Researcher: The target is a dinitrogenase iron-molybdenum cofactor biosynthesis domain-containing protein from Bacillota.

Its sequence is: MKIAMPYHQGRINEHFGISQEFIVFNVKEGKIEAKKVISSRGREHNHGGLAELFIREGVNVIIAGGMGPPMEFALKSAGLKVITGASGEAEKAASDFLSGQLVTSLVGCNHGCGEHEHPGHWSK

The starting minibinder is: SLSAEARAEEELRYDEEDVQFAMRLHESLLRKLAVEESEERVEEYAERFSNIMEFLAYYRNANPRLVAYVTRLERKYGRRFRRVLAAR

Structure prediction before any mutation:
């Protein structure tokens, strides 16, 4: 099994669409066996091209902070498992995923009304 | 402006490439489905088909210039998926 994440200097890159590199963890028997960094340069506007890169690398799982709908649809359409809402150190996130302990944060605005629930547009 | 028109045409090309990617995935999926004997894997392929249709629908809704083209693809692929599923 292989897990890929948008990557920068040990951490999950929060900006999936402009990440220039991905880390790929090779997992065997529930343990990280190897890791490598692959380049995604030249594919910043190409959802299918990124998905094809991951297919060629044999990636099964994507863990990310977030991504736009067309990128998520492209990955899922290719049969990859997509996990969003992750942050922090990439290797820790991979280990947490493998142990079933990965905590993901869905930044839900309070049902779209954080600013609307600011009813105190207290100025006139 | 010329820059705005150039960006619009570039965006259309990228959208068309994604639609073509969806077509390639669909063709690959149909080939796998046609020979699949496991019901769990058939259910996985049905979920992937649904994801491909959502991918196409995103572009049908987002790009007015692709509406007619994507609508034809959605109908074609829906019929082909059902036919292959029934025939296996």
């Amino acid at each position: 099994m292989k897990i890929a994440m948008p990557y920068h200097q040990g951490r999950i890159n929060e900006h999936f669409g402009i990440s220039q590199e991905f880390i790929v963890f090779n997992v065997k028997e529930g343990k990280i066996e190897a890791k490598k960094v692959i380049s995604s340069r030249g594919r910043e506007h190409n959802h299918g091209g990124l998905a094809e890169l991951f297919i060629r690398e044999g990636v099964n799982v994507i863990i990310a902070g977030g991504m736009g709908p067309p990128m998520e649809f492209a990955l899922k359409s290719a049969g990859l498992k997509v996990i969003t809402g992750a942050s922090g150190e990439a290797e820790k996130a991979a280990s947490d995923f493998l142990s079933g302990q990965l905590v993901t944060s869905l930044v839900g605005c309070n049902h779209g009304c954080g600013e609307h629930e600011h009813p105190g547009h207290w100025s006139k | 402006s010329l820059s705005a028109e150039a960006r619009a045409e570039e965006e259309l090309r990228y959208d068309e490439e994604d639609v073509q990617f969806a077509m390639r995935l669909h063709e690959s999926l149909l080939r796998k489905l046609a020979v699949e004997e496991s019901e769990e894997r058939v259910e996985e392929y049905a979920e992937r088909f649904s994801n491909i249709m959502e991918f196409l629908a995103y572009y049908r809704n987002a790009n007015p210039r692709l509406v007619a083209y994507v609508t034809r693809l959605e109908r074609k692929y829906g019929r082909r998926f059902r036919r292959v599923l029934a025939a296996r």

Modeller: All the structures and binding effects here come from computation rather than measurement.

Researcher: How would you characterise the impact of proline in place of the binder's Leu25 on the bound state?

Modeller: The bound state is predicted to be greatly destabilised. Leu25, in the binder's first helix, rests against the target's Ser77 and Ala78, whereas the proline variant has no reliable placement on the target. Proline lacks the backbone NH that a helix uses for hydrogen bonding, so it probably distorts the helix as well as removing leucine's packing.

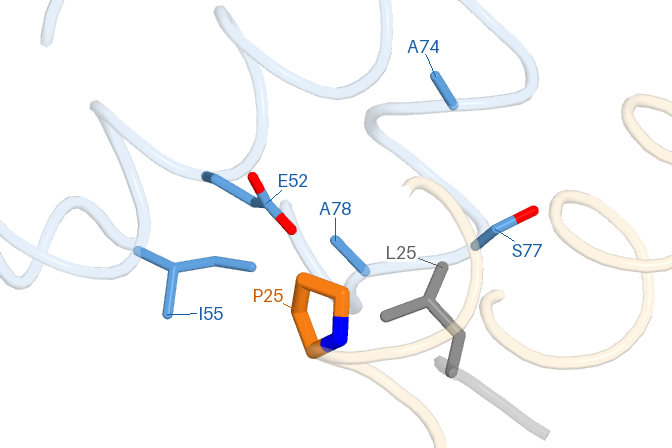
Proline (orange) in place of the binder's Leu25 (gray), overlaid on the parent's pose, with target residues including Ser77 and Ala78 in blue. Each close-up shows one of several predicted models, with close polar atoms joined by dashes; the text goes by what most predictions agree on, which may be fewer bonds.

Researcher: Would lysine in place of Phe21 hurt how this binder sticks to the target?

Modeller: Yes, it's predicted to hurt badly. From the first helix, Phe21 lies across the target's Gly48, Ala51, Glu52 and Ala74. With lysine, no dependable complex emerges. Glycine and alanine leave room for a broad nonpolar ring, and a charged, flexible chain is probably a poor substitute, even with a glutamate nearby.

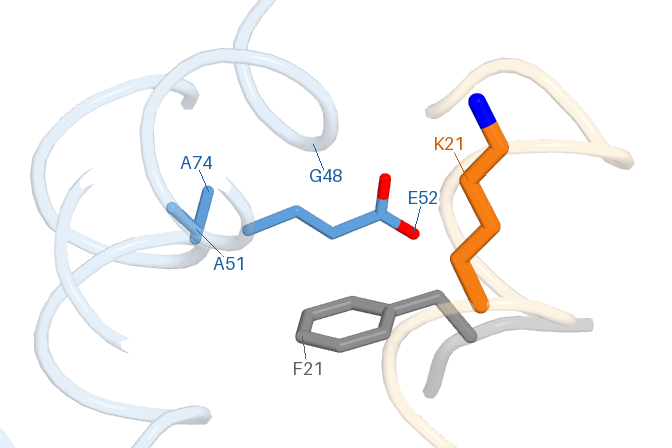
Lysine in place of the binder's Phe21, with the target's Gly48, Ala51, Glu52 and Ala74.

Researcher: Is the variant with leucine in place of Phe21 a stronger binder than the parent sequence?

Modeller: No, it's predicted to be much weaker. Where the ring covers the target's small residues in the parent, the leucine variant finds no convincing fit. Hydrophobicity alone seems insufficient here, which suggests that the ring's size or flatness matters.

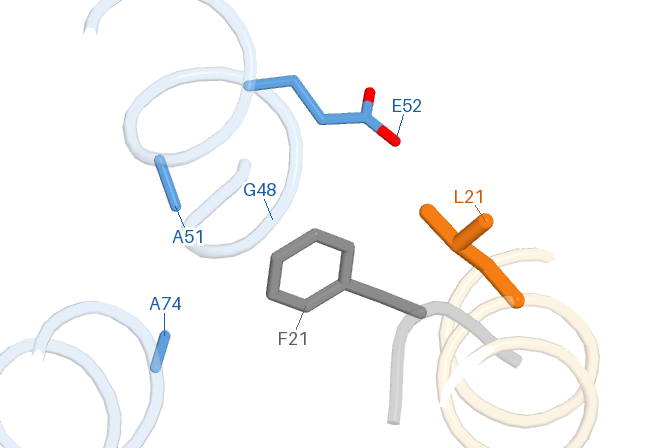
Leucine in place of the binder's Phe21, overlaid on the parent's pose, with the target's Gly48, Ala51, Glu52 and Ala74.

Researcher: What does lysine in place of the binder's Arg48 do to the bound state?

Modeller: It destabilises the modelled complex. Arg48, in the second helix, leans on Gly79 in a target loop, while lysine makes no lasting contact. The binder's Asn51 and Glu54 also lose their packing against the target's Lys76 and Phe73, and the backbone of binder Ile52 loses its hydrogen bond to target Ser77. Positive charge alone apparently cannot replace arginine's longer reach and flat end group.

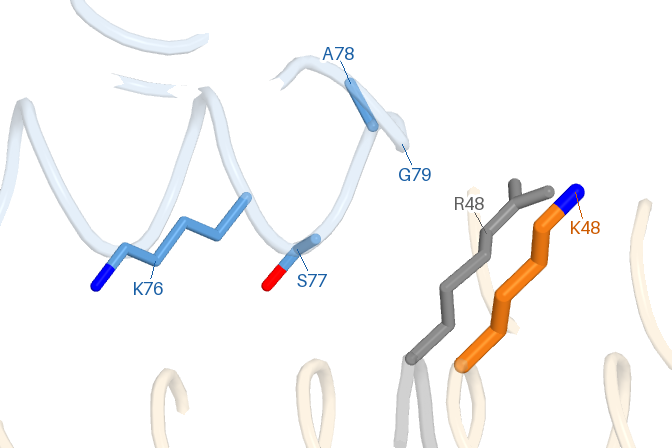
Lysine in place of the binder's Arg48, with the target's Lys76, Ser77, Ala78 and Gly79.

Researcher: Would tyrosine in place of Arg48 hurt the binder's hold?

Modeller: Yes, it's expected to hurt. Tyrosine touches the target's Gly79 as arginine does, and the binder's Asn51 gains packing against target Ser77, so the contacts don't explain the decline.

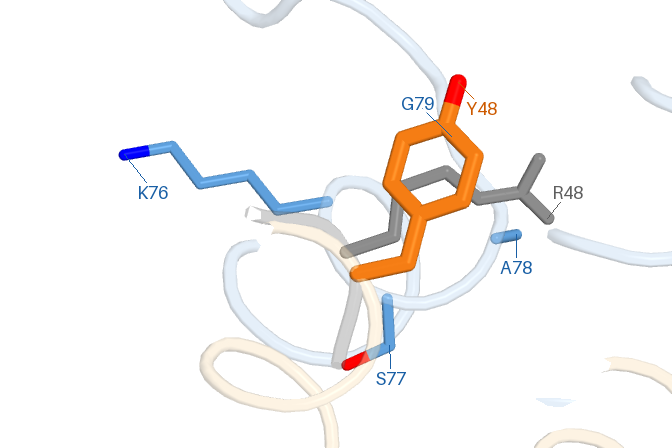
Tyrosine in place of the binder's Arg48, near the target's Ser77 and Gly79.

Researcher: Does alanine in place of Phe55 make a stronger binder than the parent sequence?

Modeller: No, a far weaker one, by prediction. Phe55 projects from the second helix onto the target's Pro70, Phe73 and Ala74, a nonpolar helical patch. The alanine variant cannot be placed with confidence, probably because a methyl group leaves most of that patch uncovered.

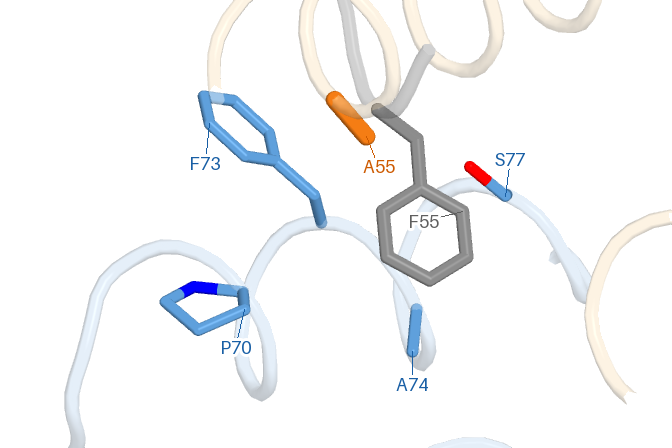
Alanine in place of the binder's Phe55, overlaid on the parent's pose, with the target's Pro70, Phe73 and Ala74.

Researcher: How does phenylalanine in place of the binder's Arg48 affect the bound state?

Modeller: It's predicted to be severely destabilised. Arginine's contact with target Gly79 gives way to an uncertain arrangement of the whole complex. Lysine and tyrosine both cost less, perhaps because they keep a polar tip, which phenylalanine lacks.

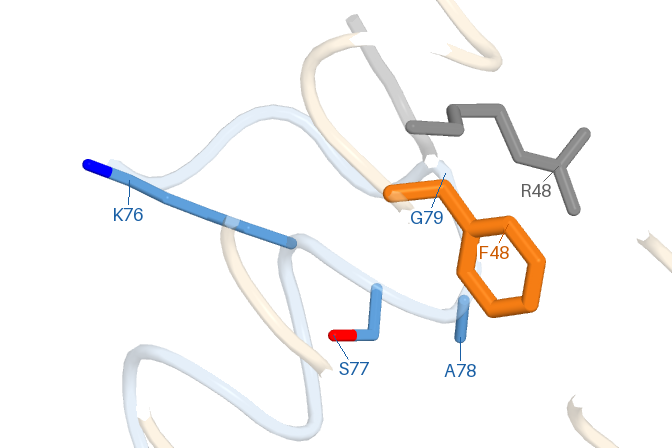
Phenylalanine in place of the binder's Arg48, overlaid on the parent's pose, near the target's Ser77, Ala78 and Gly79.

Researcher: Would valine in place of Arg24 hurt how the binder sticks?

Modeller: Yes, the predicted loss is large. Arg24, in the first helix, forms a salt bridge with the target's Glu52, and the valine variant has no well-defined docking position. Valine is short and uncharged, so it cannot supply that pairing. Its modest tendency to form helices may add to the cost.

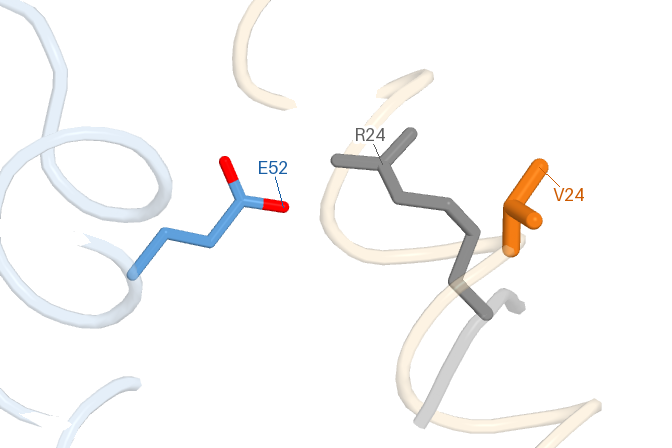
Valine in place of the binder's Arg24, overlaid on the parent's pose, with the target's Glu52.

Researcher: Is the variant with methionine in place of Leu25 a stronger binder than the parent sequence?

Modeller: Yes, it's predicted to be much stronger, and it becomes the parent sequence. Methionine keeps leucine's contacts with the target's Ser77 and Ala78 and also reaches target Ile55. Its longer, unbranched chain probably bridges these nonpolar surfaces better. The gain comes even though the binder's Tyr58 loses contact with the target's Pro69 and Phe73.

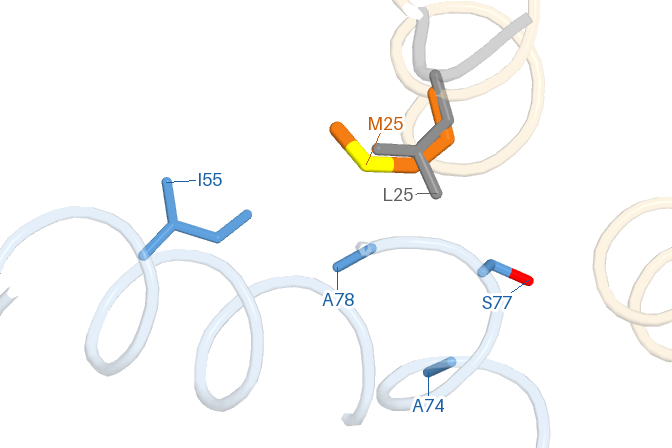
Methionine in place of the binder's Leu25, with the target's Ile55, Ser77 and Ala78.

Researcher: How would you characterise the impact of valine in place of the binder's Phe55?

Modeller: The computed bound state is greatly destabilised. In this parent, Phe55 touches the target's His47 as well as Pro70, Phe73 and Ala74. Valine yields no trustworthy complex. Like alanine, it is probably too short to span the gap to that patch.

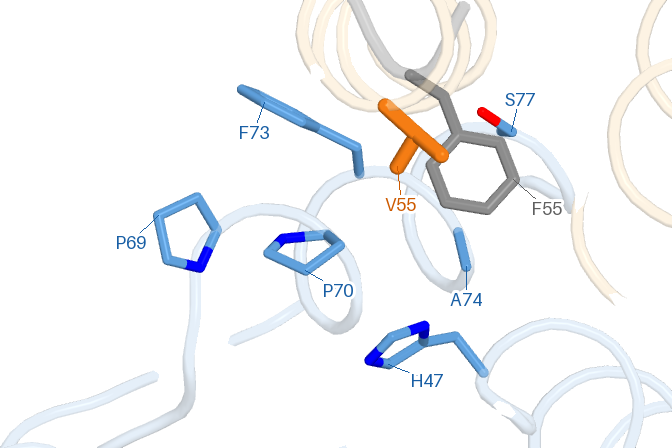
Valine in place of the binder's Phe55, overlaid on the parent's pose, with the target's His47, Pro70, Phe73 and Ala74.

Researcher: Would methionine in place of Phe55 hurt the binder's grip?

Modeller: Yes, it's predicted to hurt. Methionine still meets the target's Phe73 and Ala74 but gives up His47 and Pro70, and the binder shifts. Its Tyr58 regains target Phe73, while its Tyr59 loses a hydrogen bond to target His47. The slender, flexible chain seems to cover the patch less completely than the ring.

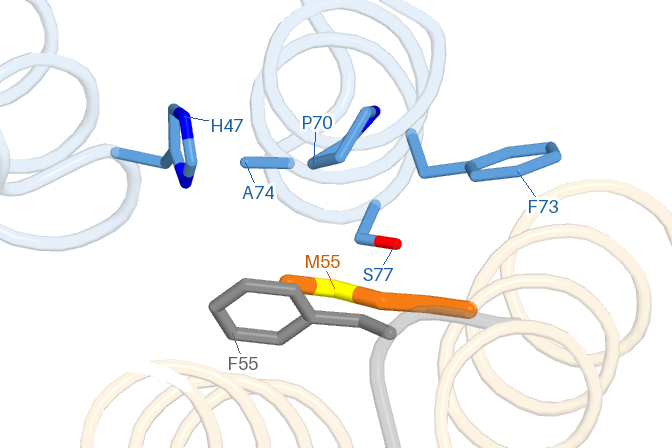
Methionine in place of the binder's Phe55, with the target's His47, Pro70, Phe73 and Ala74.

Researcher: Does tyrosine in place of Asp18 give a stronger binder than the parent sequence?

Modeller: No, predicted binding is far weaker. Asp18, in the first helix, sits against the target's His47 and hydrogen bonds to it and to the backbone of target Gly48. With tyrosine, the binder's position becomes uncertain. The large ring probably cannot fit this close polar arrangement.

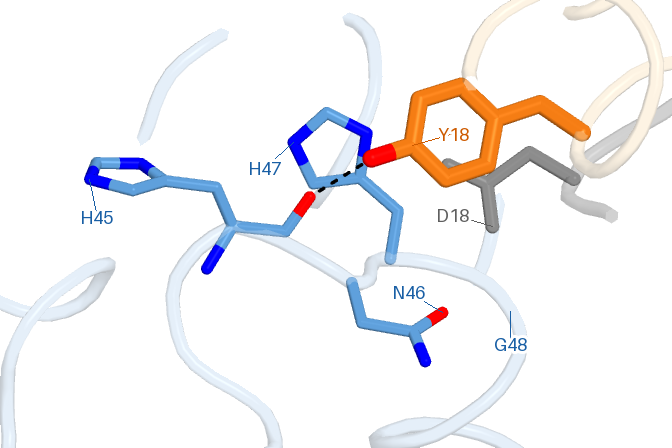
Tyrosine in place of the binder's Asp18, with the target's Asn46, His47 and Gly48.

Researcher: What is the effect of isoleucine in place of the binder's Phe55 on the bound state?

Modeller: It's predicted to be destabilised. Isoleucine keeps the target's Phe73 and picks up Ser77, but leaves His47, Pro70 and Ala74. The binder moves, bringing its Tyr58 onto the target's Pro69 and Phe73. Meanwhile its Asp18 loses the bond to target Gly48, and its Met25 and Asn51 part from the target's Ile55 and Lys76. Branching right beside the backbone may be an awkward shape here.

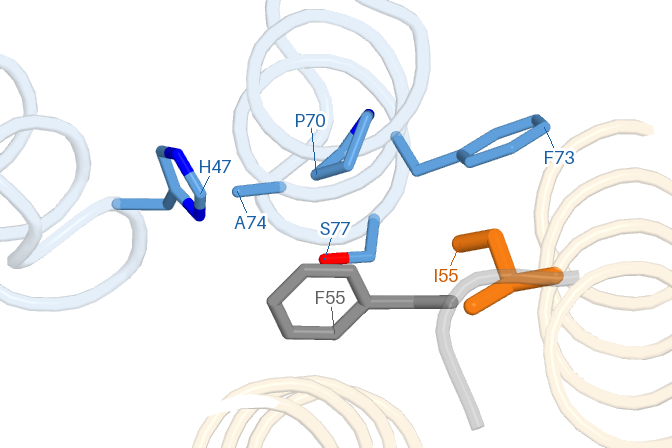
Isoleucine in place of the binder's Phe55, with the target's Pro70, Phe73, Ala74 and Ser77.

Researcher: Would histidine in place of Asp18 hurt how this binder sticks?

Modeller: No, no real effect is predicted, and the parent sequence keeps aspartate. In a shifted pose, histidine packs against the target's Asn46 and His47, hydrogen bonding to Asn46 and the backbones of His47 and Gly48. The binder's Tyr14 also gains a bond to the backbone of target His45. This network seems to be an even trade for aspartate's, so new hydrogen bonds need not mean improvement.

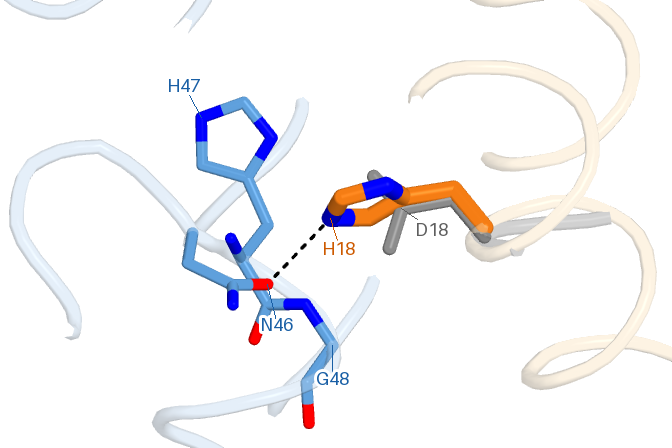
Histidine in place of the binder's Asp18, with the parent overlaid on the new pose, beside the target's Asn46, His47 and Gly48.

Researcher: Is the variant with proline in place of Asn51 a stronger binder than the parent sequence?

Modeller: No, it's expected to be much weaker. Asn51 lies against the target's Lys76, and its backbone hydrogen bonds to target Ser77. The proline variant has no credible bound arrangement, plausibly because it kinks the second helix just where the backbone approaches the target.

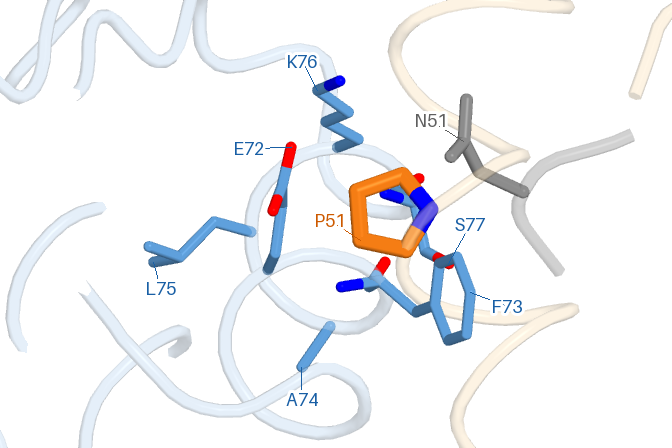
Proline in place of the binder's Asn51, overlaid on the parent's pose, with the target's Phe73, Lys76 and Ser77.

Researcher: How would you characterise the impact of glutamine in place of the binder's Tyr14?

Modeller: The predicted stability of the bound state is essentially unaltered, and the mutation isn't carried forward. Tyr14, in the first helix, rests on the target's His45, whereas glutamine only grazes target Lys124. As the binder shifts, its Tyr58 gains the target's Pro69 and Phe73, while its Asp18 and Tyr59 lose hydrogen bonds to the target's Gly48 and His47, respectively. The His45 contact appears dispensable, or else these changes offset each other.

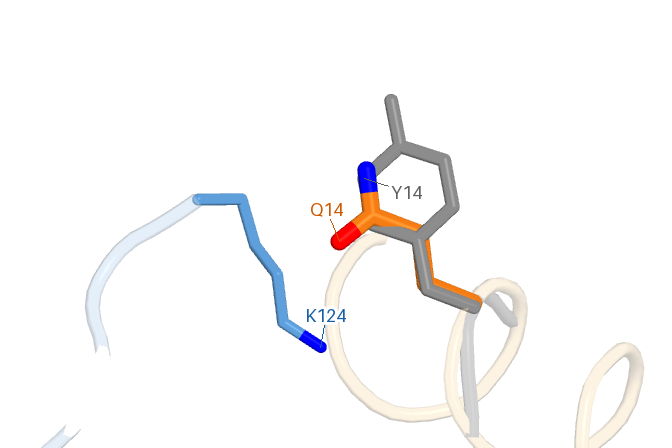
Glutamine in place of the binder's Tyr14, with the parent overlaid on the new pose, beside the target's Lys124.

Researcher: Would leucine in place of Phe55 hurt the binder's hold?

Modeller: No, it's actually predicted to help, and leucine joins Met25 in the parent sequence. It keeps the target's Pro70, Phe73 and Ala74, giving up only His47. The binder's Arg48 gains a hydrogen bond to the backbone of target Ser77, and its Tyr58 and Tyr59 gain packing on the target's Pro69 and Pro70, respectively. Leucine branches farther out than isoleucine and is smaller than phenylalanine, so it may fill the patch while letting the helix settle closer.

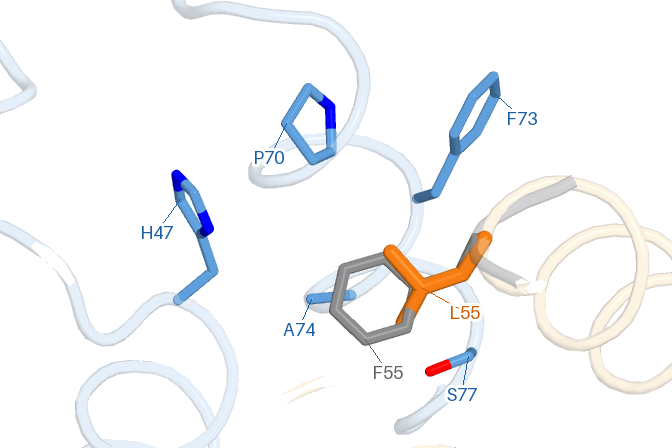
Leucine in place of the binder's Phe55, with the target's His47, Pro70, Phe73 and Ala74.

Researcher: Does threonine in place of Glu54 make a stronger binder than the parent sequence?

Modeller: No, it's modelled as weaker. Both side chains touch the target's Phe73 from the second helix, but contacts with target Ser77 rearrange. The binder's Met25 gains packing there and the backbones of its Asn51 and Ile52 gain hydrogen bonds, while Arg48 loses its bond and Asn51 its packing. That exchange doesn't clearly explain the result, though threonine's lower helix propensity may contribute.

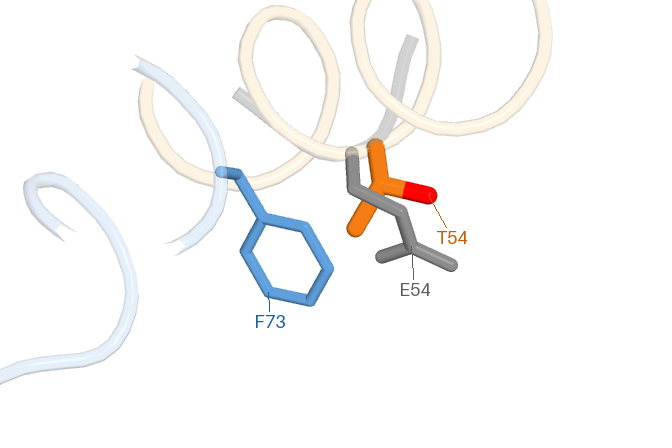
Threonine in place of the binder's Glu54, with the target's Phe73.

Researcher: What does asparagine in place of the binder's Phe21 do to the bound state?

Modeller: It's predicted to be greatly destabilised. Asparagine keeps the target's Gly48 and hydrogen bonds to Asn46, but abandons Ala51, Glu52 and Ala74. The pose changes, costing the binder's Asp18 its bond to target Gly48, Arg24 its salt bridge to target Glu52, and Met25 its contact with target Ile55. The ring seems to hold its neighbours on the first helix in position.

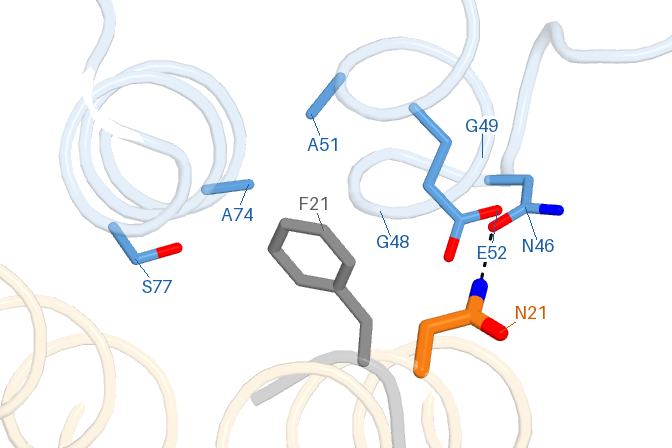
Asparagine in place of the binder's Phe21, with the target's Asn46, Gly48, Ala51, Glu52 and Ala74.

Researcher: Which design is best overall?

Modeller: The one with methionine in place of Leu25 and leucine in place of Phe55. It's predicted to bind far better than the starting design, with a confidently modelled interface.

Its sequence is: SLSAEARAEEELRYDEEDVQFAMRMHESLLRKLAVEESEERVEEYAERFSNIMELLAYYRNANPRLVAYVTRLERKYGRRFRRVLAAR

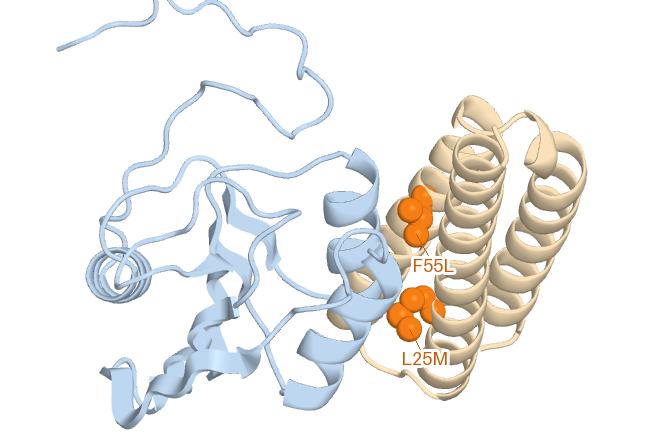
The whole final complex, with the target pale blue, the binder pale orange, and the binder's Met25 and Leu55 side chains as orange spheres.

Researcher: What does this target want from a binder?

Modeller: The predictions favor well-shaped nonpolar side chains at the centre of the interface. That means an aromatic ring, Phe21, over the target's Gly48, Ala51 and Ala74, a long Met25 reaching the target's Ile55 and Ala78, and Leu55 on the target's Pro70, Phe73 and Ala74.

Around them, they favor the binder's Arg24 paired with target Glu52, its Arg48 beside the target's Ser77 to Gly79, and aspartate or histidine at binder position 18 for hydrogen bonds near the target's His47 and Gly48. Glutamate is preferred to threonine at binder position 54, while position 14 tolerates glutamine.

Within the binder, they argue against proline in the contacting helices, replacing Phe21 or either arginine, tyrosine at position 18, and side chains at position 55 that are short, very flexible or branched beside the backbone. Each nonpolar patch appears to need its own shape, since exchanging phenylalanine for leucine improves predicted binding at position 55 and sharply weakens it at position 21.